The target is the anti-sigma factor antagonist from Saccharothrix, with the sequence: MAEQPDVERALSLETTETDGVVVVAVVGEVDMATSPPVRAEVSRRLDARPAALVLDLRRVVFFGTTGISMLVEAEHHARRLGVPLGIAANQACVLRPLAATEVDTLLTVRPDPAAAIEAVLPESQ

The starting binder is a nanobody, numbered sequentially along its chain: EVQLAESGGGLVEPGGSLRLSCAASGRTFGLALMGWGRQAPGKQRELVATITNNDLELYVDSVKGRFTISRDNAKNTVYLQMNSLKPEDTAVYYCNAFPESWGQNDEISWGQGTQVTVSS

A model of the two together, with the target as the first chain:
Amino acid sequence: MAEQPDVERALSLETTETDGVVVVAVVGEVDMATSPPVRAEVSRRLDARPAALVLDLRRVVFFGTTGISMLVEAEHHARRLGVPLGIAANQACVLRPLAATEVDTLLTVRPDPAAAIEAVLPESQ
Amino acid sequence: EVQLAESGGGLVEPGGSLRLSCAASGRTFGLALMGWGRQAPGKQRELVATITNNDLELYVDSVKGRFTISRDNAKNTVYLQMNSLKPEDTAVYYCNAFPESWGQNDEISWGQGTQVTVSS
Repeated sequence: MAEQPDVERALSLETTETDGVVVVAVVGEVDMATSPPVRAEVSRRLDARPAALVLDLRRVVFFGTTGISMLVEAEHHARRLGVPLGIAANQACVLRPLAATEVDTLLTVRPDPAAAIEAVLPESQ
Repeated sequence: EVQLAESGGGLVEPGGSLRLSCAASGRTFGLALMGWGRQAPGKQRELVATITNNDLELYVDSVKGRFTISRDNAKNTVYLQMNSLKPEDTAVYYCNAFPESWGQNDEISWGQGTQVTVSS
């Protein structure tokens, strides 16, 4: 089975890189069944030590503790490697669980990828 | 529903140590995330530490190096080892715990908390 997309689990990933900043965009539902490929992609990209990594969650339509746990794992990994991690999200289905668990206070959360990148990178001279 | 019972608070001198425990009961299968928050008099509650079911920990900067969160998944219990306590650590400490399937439509249950007072 050479190529099988994740569409059967209602989740897909779109990864881009510009000037050493990796943006992993997550589309669909994040739950116990769909989170493994997201965790794997984020881990792989962090291990390459980019200038920063941004998880773009703006097209996520379901998010809860599994998604929050995924973000905690990513932040833990990023801190161990010294890689800045940003989260882009603007919709209630992501923001409410993050606020309710207060995990948003341990992360850098901004409304869009450009704002997240700006927040986690040092000001360019 | 998850019910939470915090214990281990008390009065301690600056520089002392306390170990907080929180037992989760009820719907405790698959707790993906557990943590500790605190609320000092006249202040907003703040998260102190969180831990995943794979023991990955995050801390607020003010307690890093002094506090250690841990969990015992067999007992559905989370702990907070608090060393080098300072007067500014005085607060009611609350635990939380979340099943894997918890989402925006689910309720959060916070326990009554346990008082920690650091005073000479």

All structures and effects on binding described here are computed predictions and, however reasonable they seem, none has been measured.

The first trial, L58I/F98R, ranks far worse than the starting design, which remains the working design. Originally, Leu58 in CDR2 lies against target Val72, Glu75, His76, Arg79 and Leu106, while Phe98 in CDR3 rests on target Thr65 and Thr101. The variant cannot be placed reliably on the target, so its contacts are unknown. Reshaping a well-surrounded leucine and replacing an aromatic ring with a charge could each be harmful, and this trial does not separate them.

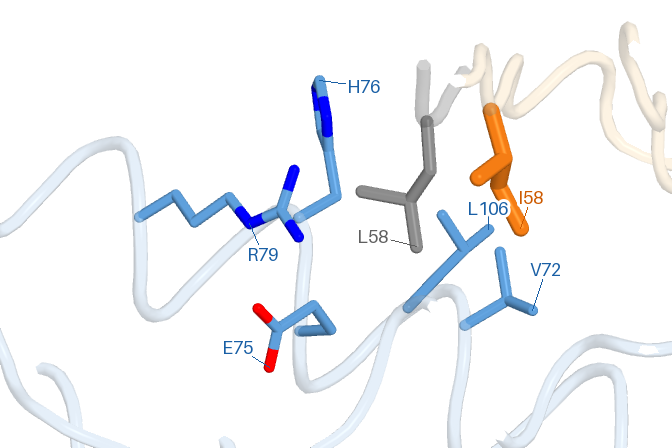
The L58I site with target Val72, Glu75, His76, Arg79 and Leu106; in the close-ups, old side chains are gray, new ones orange and target residues blue. Here and below, any dashes link polar atoms that lie close in one sampled model; the discussion ignores those that don't recur across predictions.

Trial 2 introduces T52G/E100G and scores far below the working design. Thr52 in CDR2 had packed against target Val72, and Glu100 in CDR3 had only grazed target Met32, Thr65 and Thr66. Again, no dependable binding arrangement emerges. Glycine removes the side chain and frees the backbone, so the pair may cost both packing and loop order.

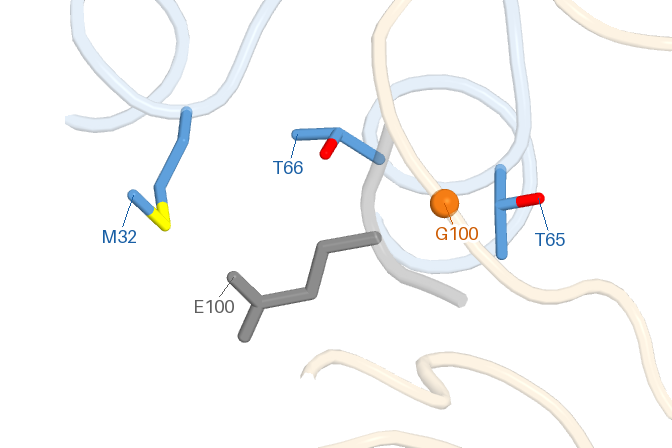
E100G near target Met32, Thr65 and Thr66, with the variant superposed on the earlier pose.

With T50I/L58N, trial 3 is predicted to bind much more weakly. Thr50 in CDR2 had rested on target Val72, whereas Ile50 only brushes target Thr101 and Val103. The polar Asn58 exchanges the leucine's broad packing for glancing contact with target Glu102, Val103, Thr105 and Leu106. The binder shifts, gaining a salt bridge from its Asp106 to target Arg96 but losing the one from its Arg45 to target Glu102, along with the backbone hydrogen bond between its Trp102 and target Thr65. The new contacts apparently cannot replace the hold around Val72.

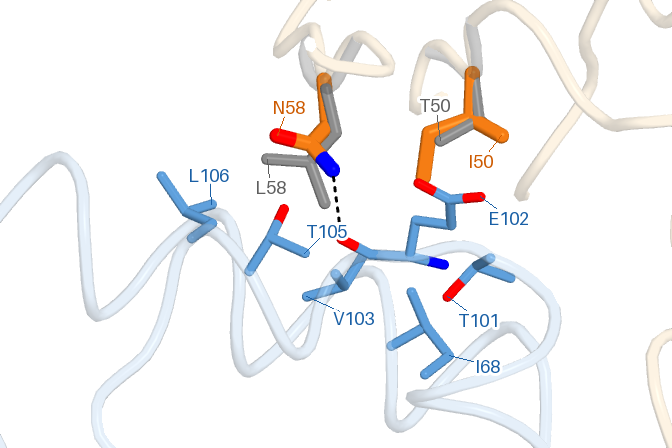
T50I/L58N with target Ile68, Thr101, Glu102, Val103, Thr105 and Leu106, the old binder superposed on the new pose.

Trial 4 makes L58I alone, and it ranks worse. Ile58 keeps target Val72 and Leu106 but no longer packs against Glu75, His76 or Arg79. The binder moves, breaking the salt bridge from its Arg45 to target Glu102 and lifting its Thr50 off target Val72. Isoleucine is as large as leucine but branches nearer the backbone, so shape seems to matter here beyond hydrophobicity. The milder decline than in trial 1 suggests that F98R adds harm of its own in that pair.

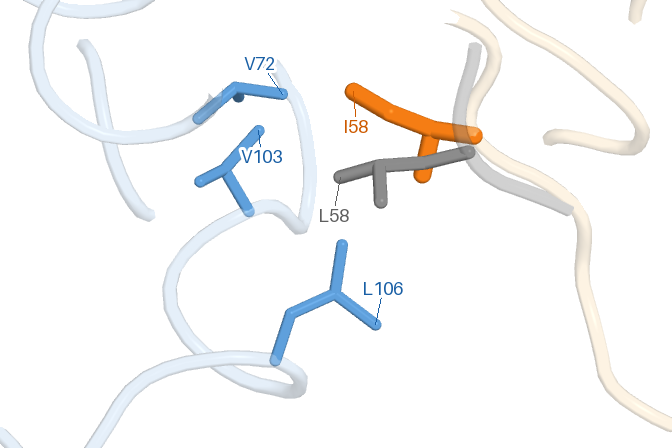
L58I with target Val72, Val103 and Leu106, the old binder overlaid on the new pose.

In trial 5, A32Y in CDR1 scores about level with the working design and is not retained. Ala32 had only skimmed target Thr65 and Ser69. The larger tyrosine packs against Thr65, but binder Phe98 and Trp102 stop doing so, which suggests that contact is redistributed with little net gain.

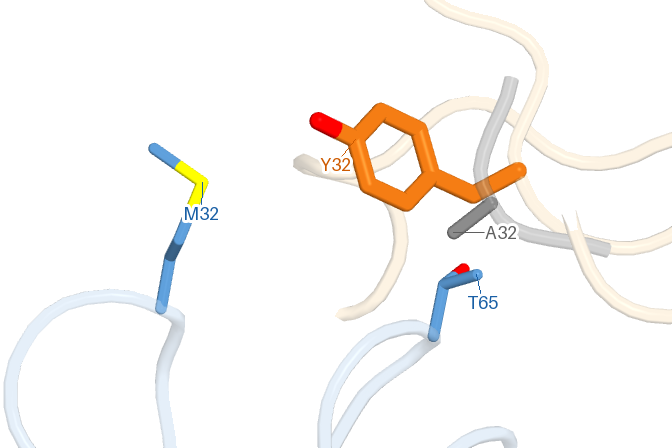
A32Y beside target Met32 and Thr65.

The CDR2 pair L58N/Y59M, in trial 6, ranks far worse. Tyr59 had made only faint contact with target Arg79 and Leu106, whereas Leu58 had been closely surrounded by these residues and by Val72, Glu75 and His76. The variant yields no trustworthy model of the complex. A polar amide in the leucine's place is a plausible cause, although Asn58 appears here and in trial 3 only alongside another substitution.

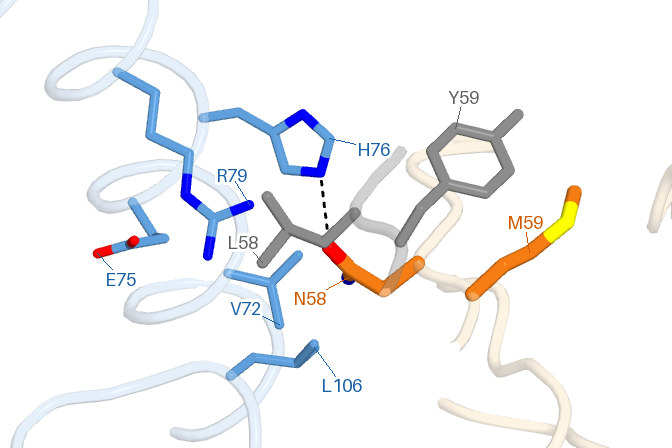
The L58N/Y59M sites with target Val72, Glu75, His76, Arg79 and Leu106.

Trial 7, L58G, is predicted to bind more weakly. Without a side chain, position 58 gives up its packing along the target helix from Val72 to Arg79 and keeps just a trace of contact with Leu106. Binder Asn54 gains a hydrogen bond to target Glu73, which seems insufficient to repay the lost nonpolar burial.

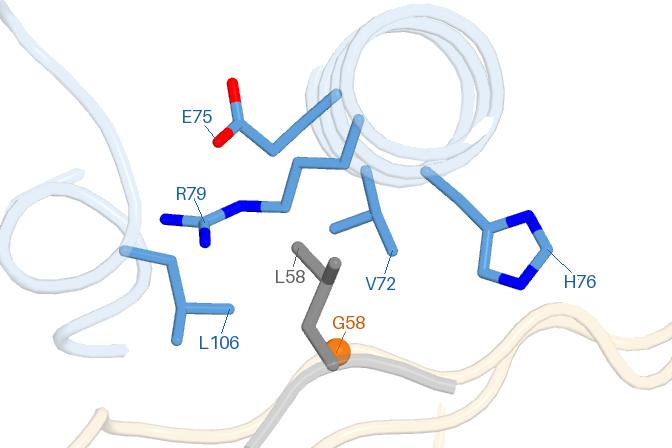
L58G facing target Val72, Glu75, His76, Arg79 and Leu106.

Trial 8 combines T52L/E57P in CDR2 and scores above the working design, so both substitutions are carried forward. Where Thr52 had met only target Val72, the longer Leu52 also reaches Ser69 and Glu73. Position 57 remains at the fringe of target His76, and binder Phe98 and Trp102 lose their packing on target Thr65. Wider coverage of the helix is the visible gain, but proline may also stiffen the loop, and the credit cannot be assigned to either alone.

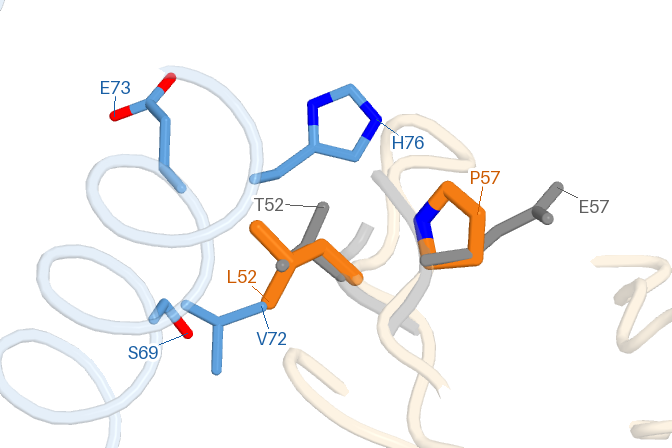
T52L/E57P with target Ser69, Val72, Glu73 and His76.

In trial 9, I108V in CDR3 ranks better and joins the working design. Valine is one carbon smaller than isoleucine and sits against target Ala100 just as its predecessor did. The contacts do not explain the improvement.

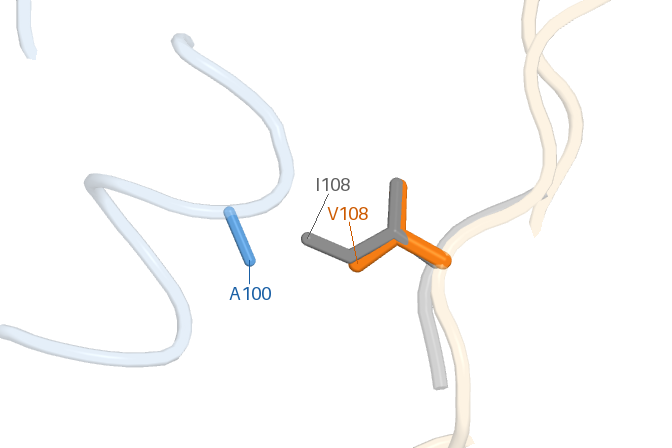
I108V next to target Ala100.

L58P, the substitution of trial 10, scores far below the updated working design. Pro58 keeps none of the leucine's packing and makes no lasting contact with the target. Binder Leu47 also leaves target Val103 and Leu106, and binder Thr50 leaves Val72, although binder Tyr59 gains Leu106. Proline's ring probably both fails to fill the site and constrains the backbone, spreading the disturbance to nearby contacts.

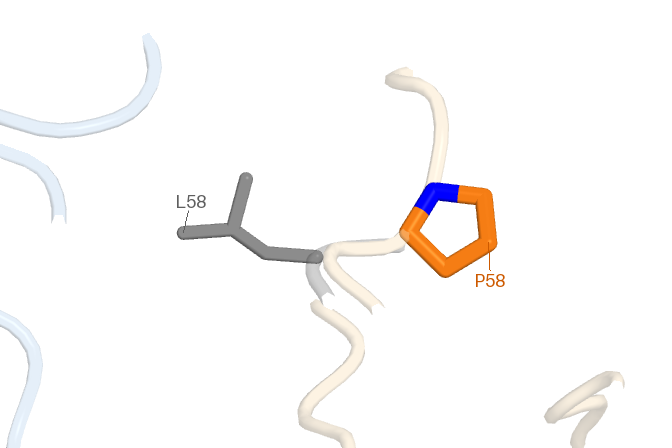
L58P with the old binder superposed on the new pose, where no target residue is near enough to be drawn.

Trial 11 carries L33Y/L58V and is predicted to bind far more weakly. In the working design, Leu33 in CDR1 touches target Thr101, and tyrosine preserves that contact. Val58, however, retains only Val72 among the leucine's target partners. Binder Tyr59 loses a backbone hydrogen bond to target Arg79, and binder Val60 loses its packing on target Leu106. This fits a need for leucine's reach at position 58, though the bulkier Tyr33 may contribute.

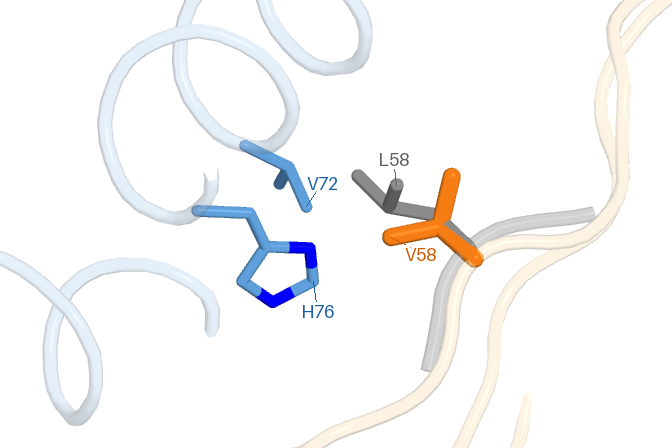
L58V with target Val72 and His76, the old binder overlaid on the new pose.

For trial 12, T50F/P99S, the ranking is also far worse. Phe50 keeps the threonine's contact with target Val72 and adds Val103, while Ser99 in CDR3 loses the backbone hydrogen bond that Pro99 had made to target Thr65. The binder is displaced, parting its Leu58 from target His76 and breaking the backbone hydrogen bond between its Trp102 and Thr65. The aromatic ring may act as a wedge, or CDR3 may loosen without its proline.

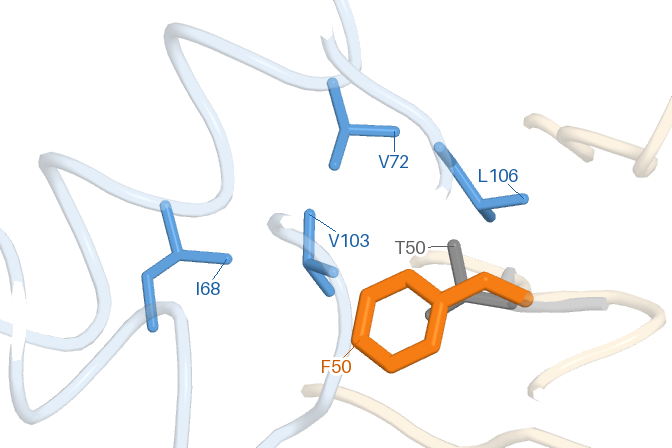
T50F among target Ile68, Val72, Val103 and Leu106.

Trial 13 makes L56V in CDR2, which is predicted to bind more tightly and is kept. Val56 covers target Glu73 and His76, as the leucine did. Around it, binder Asn54 gains a hydrogen bond to Glu73 and binder Pro57 settles onto His76. Farther away, binder Leu33 moves from target Thr101 to Thr65, while binder Pro99 and Trp102 lose their backbone hydrogen bonds to Thr65. The shorter side chain may let CDR2 sit more snugly against the helix, outweighing those losses.

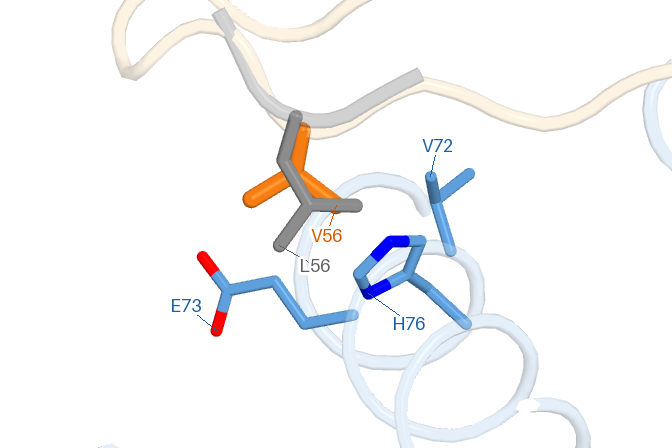
L56V with target Val72, Glu73 and His76.

In trial 14, T50S ranks worse than this new working design. Thr50 by now has only light contact with target Val72 and Leu106, and serine is similarly marginal near Val103 and Leu106. Contacts at target Thr65 rearrange: binder Pro99 and Trp102 regain backbone hydrogen bonds, but binder Glu100 loses one, and Leu33 and Trp102 lose their packing. The threonine's methyl group may therefore support the interface indirectly.

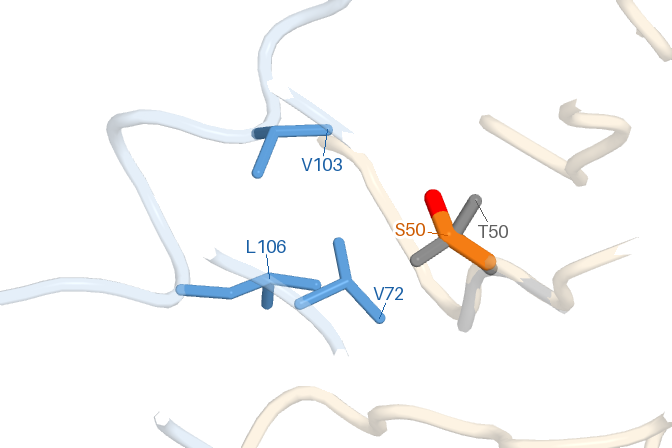
T50S near target Val72, Val103 and Leu106.

Trial 15 places T50N at the same position and scores far below the working design. Like threonine, Asn50 only skirts target Val72 and Leu106, now together with Val103, and binder Leu33 comes away from target Thr65. These small changes hardly account for so large a decline. One possibility is that the amide is shielded from water beside a nonpolar patch that offers it no hydrogen-bonding partner.

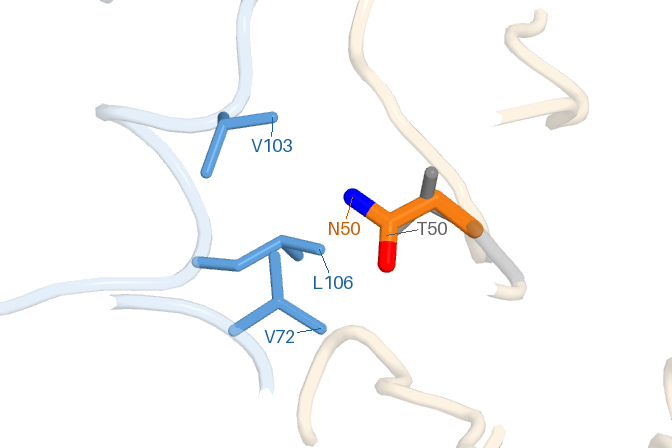
T50N near target Val72, Val103 and Leu106.

With P57T/Q104V, trial 16 ranks about the same, and the working design is unchanged. Thr57 trades the proline's packing on target His76 for a backbone hydrogen bond to that residue. In CDR3, Val104 keeps the glutamine's contact with target Pro97 and adds Arg96. Both positions may be tolerant, or opposing effects may cancel.

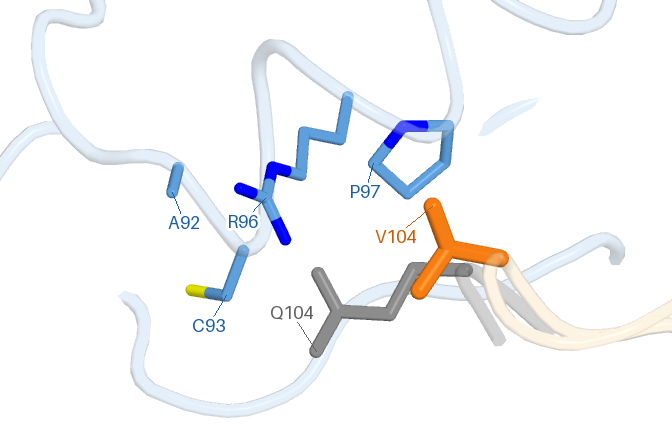
Q104V with target Ala92, Cys93, Arg96 and Pro97.

Trial 17, L33P/F98W, is predicted to bind much more weakly. Pro33 keeps target Thr65 but loses Ile68, while Trp98 extends the phenylalanine's contact with target Thr101 to Thr65, Ile68 and Val103. Binder Asp61 also gains a salt bridge to target Arg79. However, binder Leu47, Leu52 and Val56 lose their packing on target Val103, Glu73 and His76, respectively. The larger ring may gain its contacts at the expense of CDR2's fit, or proline may distort CDR1.

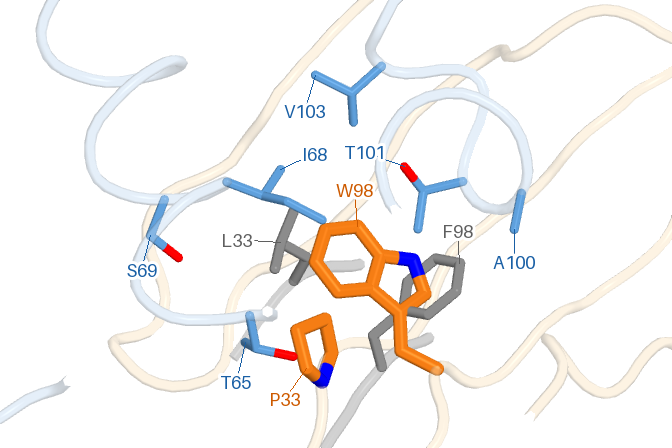
L33P/F98W with target Thr65, Ile68, Ser69, Ala100, Thr101 and Val103.

The best design overall is that of trial 13, which carries T52L/L56V/E57P/I108V. It ranks far better than the starting design, and its interface is modelled with confidence. Its sequence is: EVQLAESGGGLVEPGGSLRLSCAASGRTFGLALMGWGRQAPGKQRELVATILNNDVPLYVDSVKGRFTISRDNAKNTVYLQMNSLKPEDTAVYYCNAFPESWGQNDEVSWGQGTQVTVSS

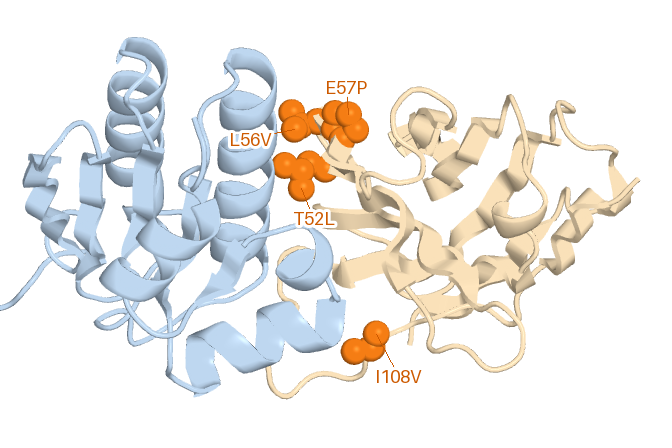
The whole final complex, with the target pale blue, the binder pale orange and the side chains that differ from the start as orange spheres.

Taken together, the predictions favor a binder that lays closely fitted aliphatic side chains along the target helix from Ser69 to Arg79. Binder Leu58 is the clearest requirement, bridging that helix and target Leu106; isoleucine, glycine and proline each rank worse as single substitutions. Valine is preferred to leucine at binder position 56, and Leu52 and Pro57 are favored as a pair. Hydrogen bonds from binder Asn54 to target Glu73 and from the backbone of binder Tyr59 to target Arg79 border this packing.

The rest of the modelled interface covers target Thr65 and the stretch from Pro97 to Leu106. Here the binder presents aromatic Phe98 and Trp102, aliphatic Leu33, and preferably valine over isoleucine at position 108. Its framework adds packing through Leu47, Val60 and Trp110, and a salt bridge from Arg45 to target Glu102. Binder position 50 does best as threonine despite its slight contact, with serine and especially asparagine disfavored. The predictions also argue against larger side chains at positions 50 and 98, although that evidence comes only from paired substitutions, and against any added contact that comes at the cost of CDR2's fit around target Val72 and His76.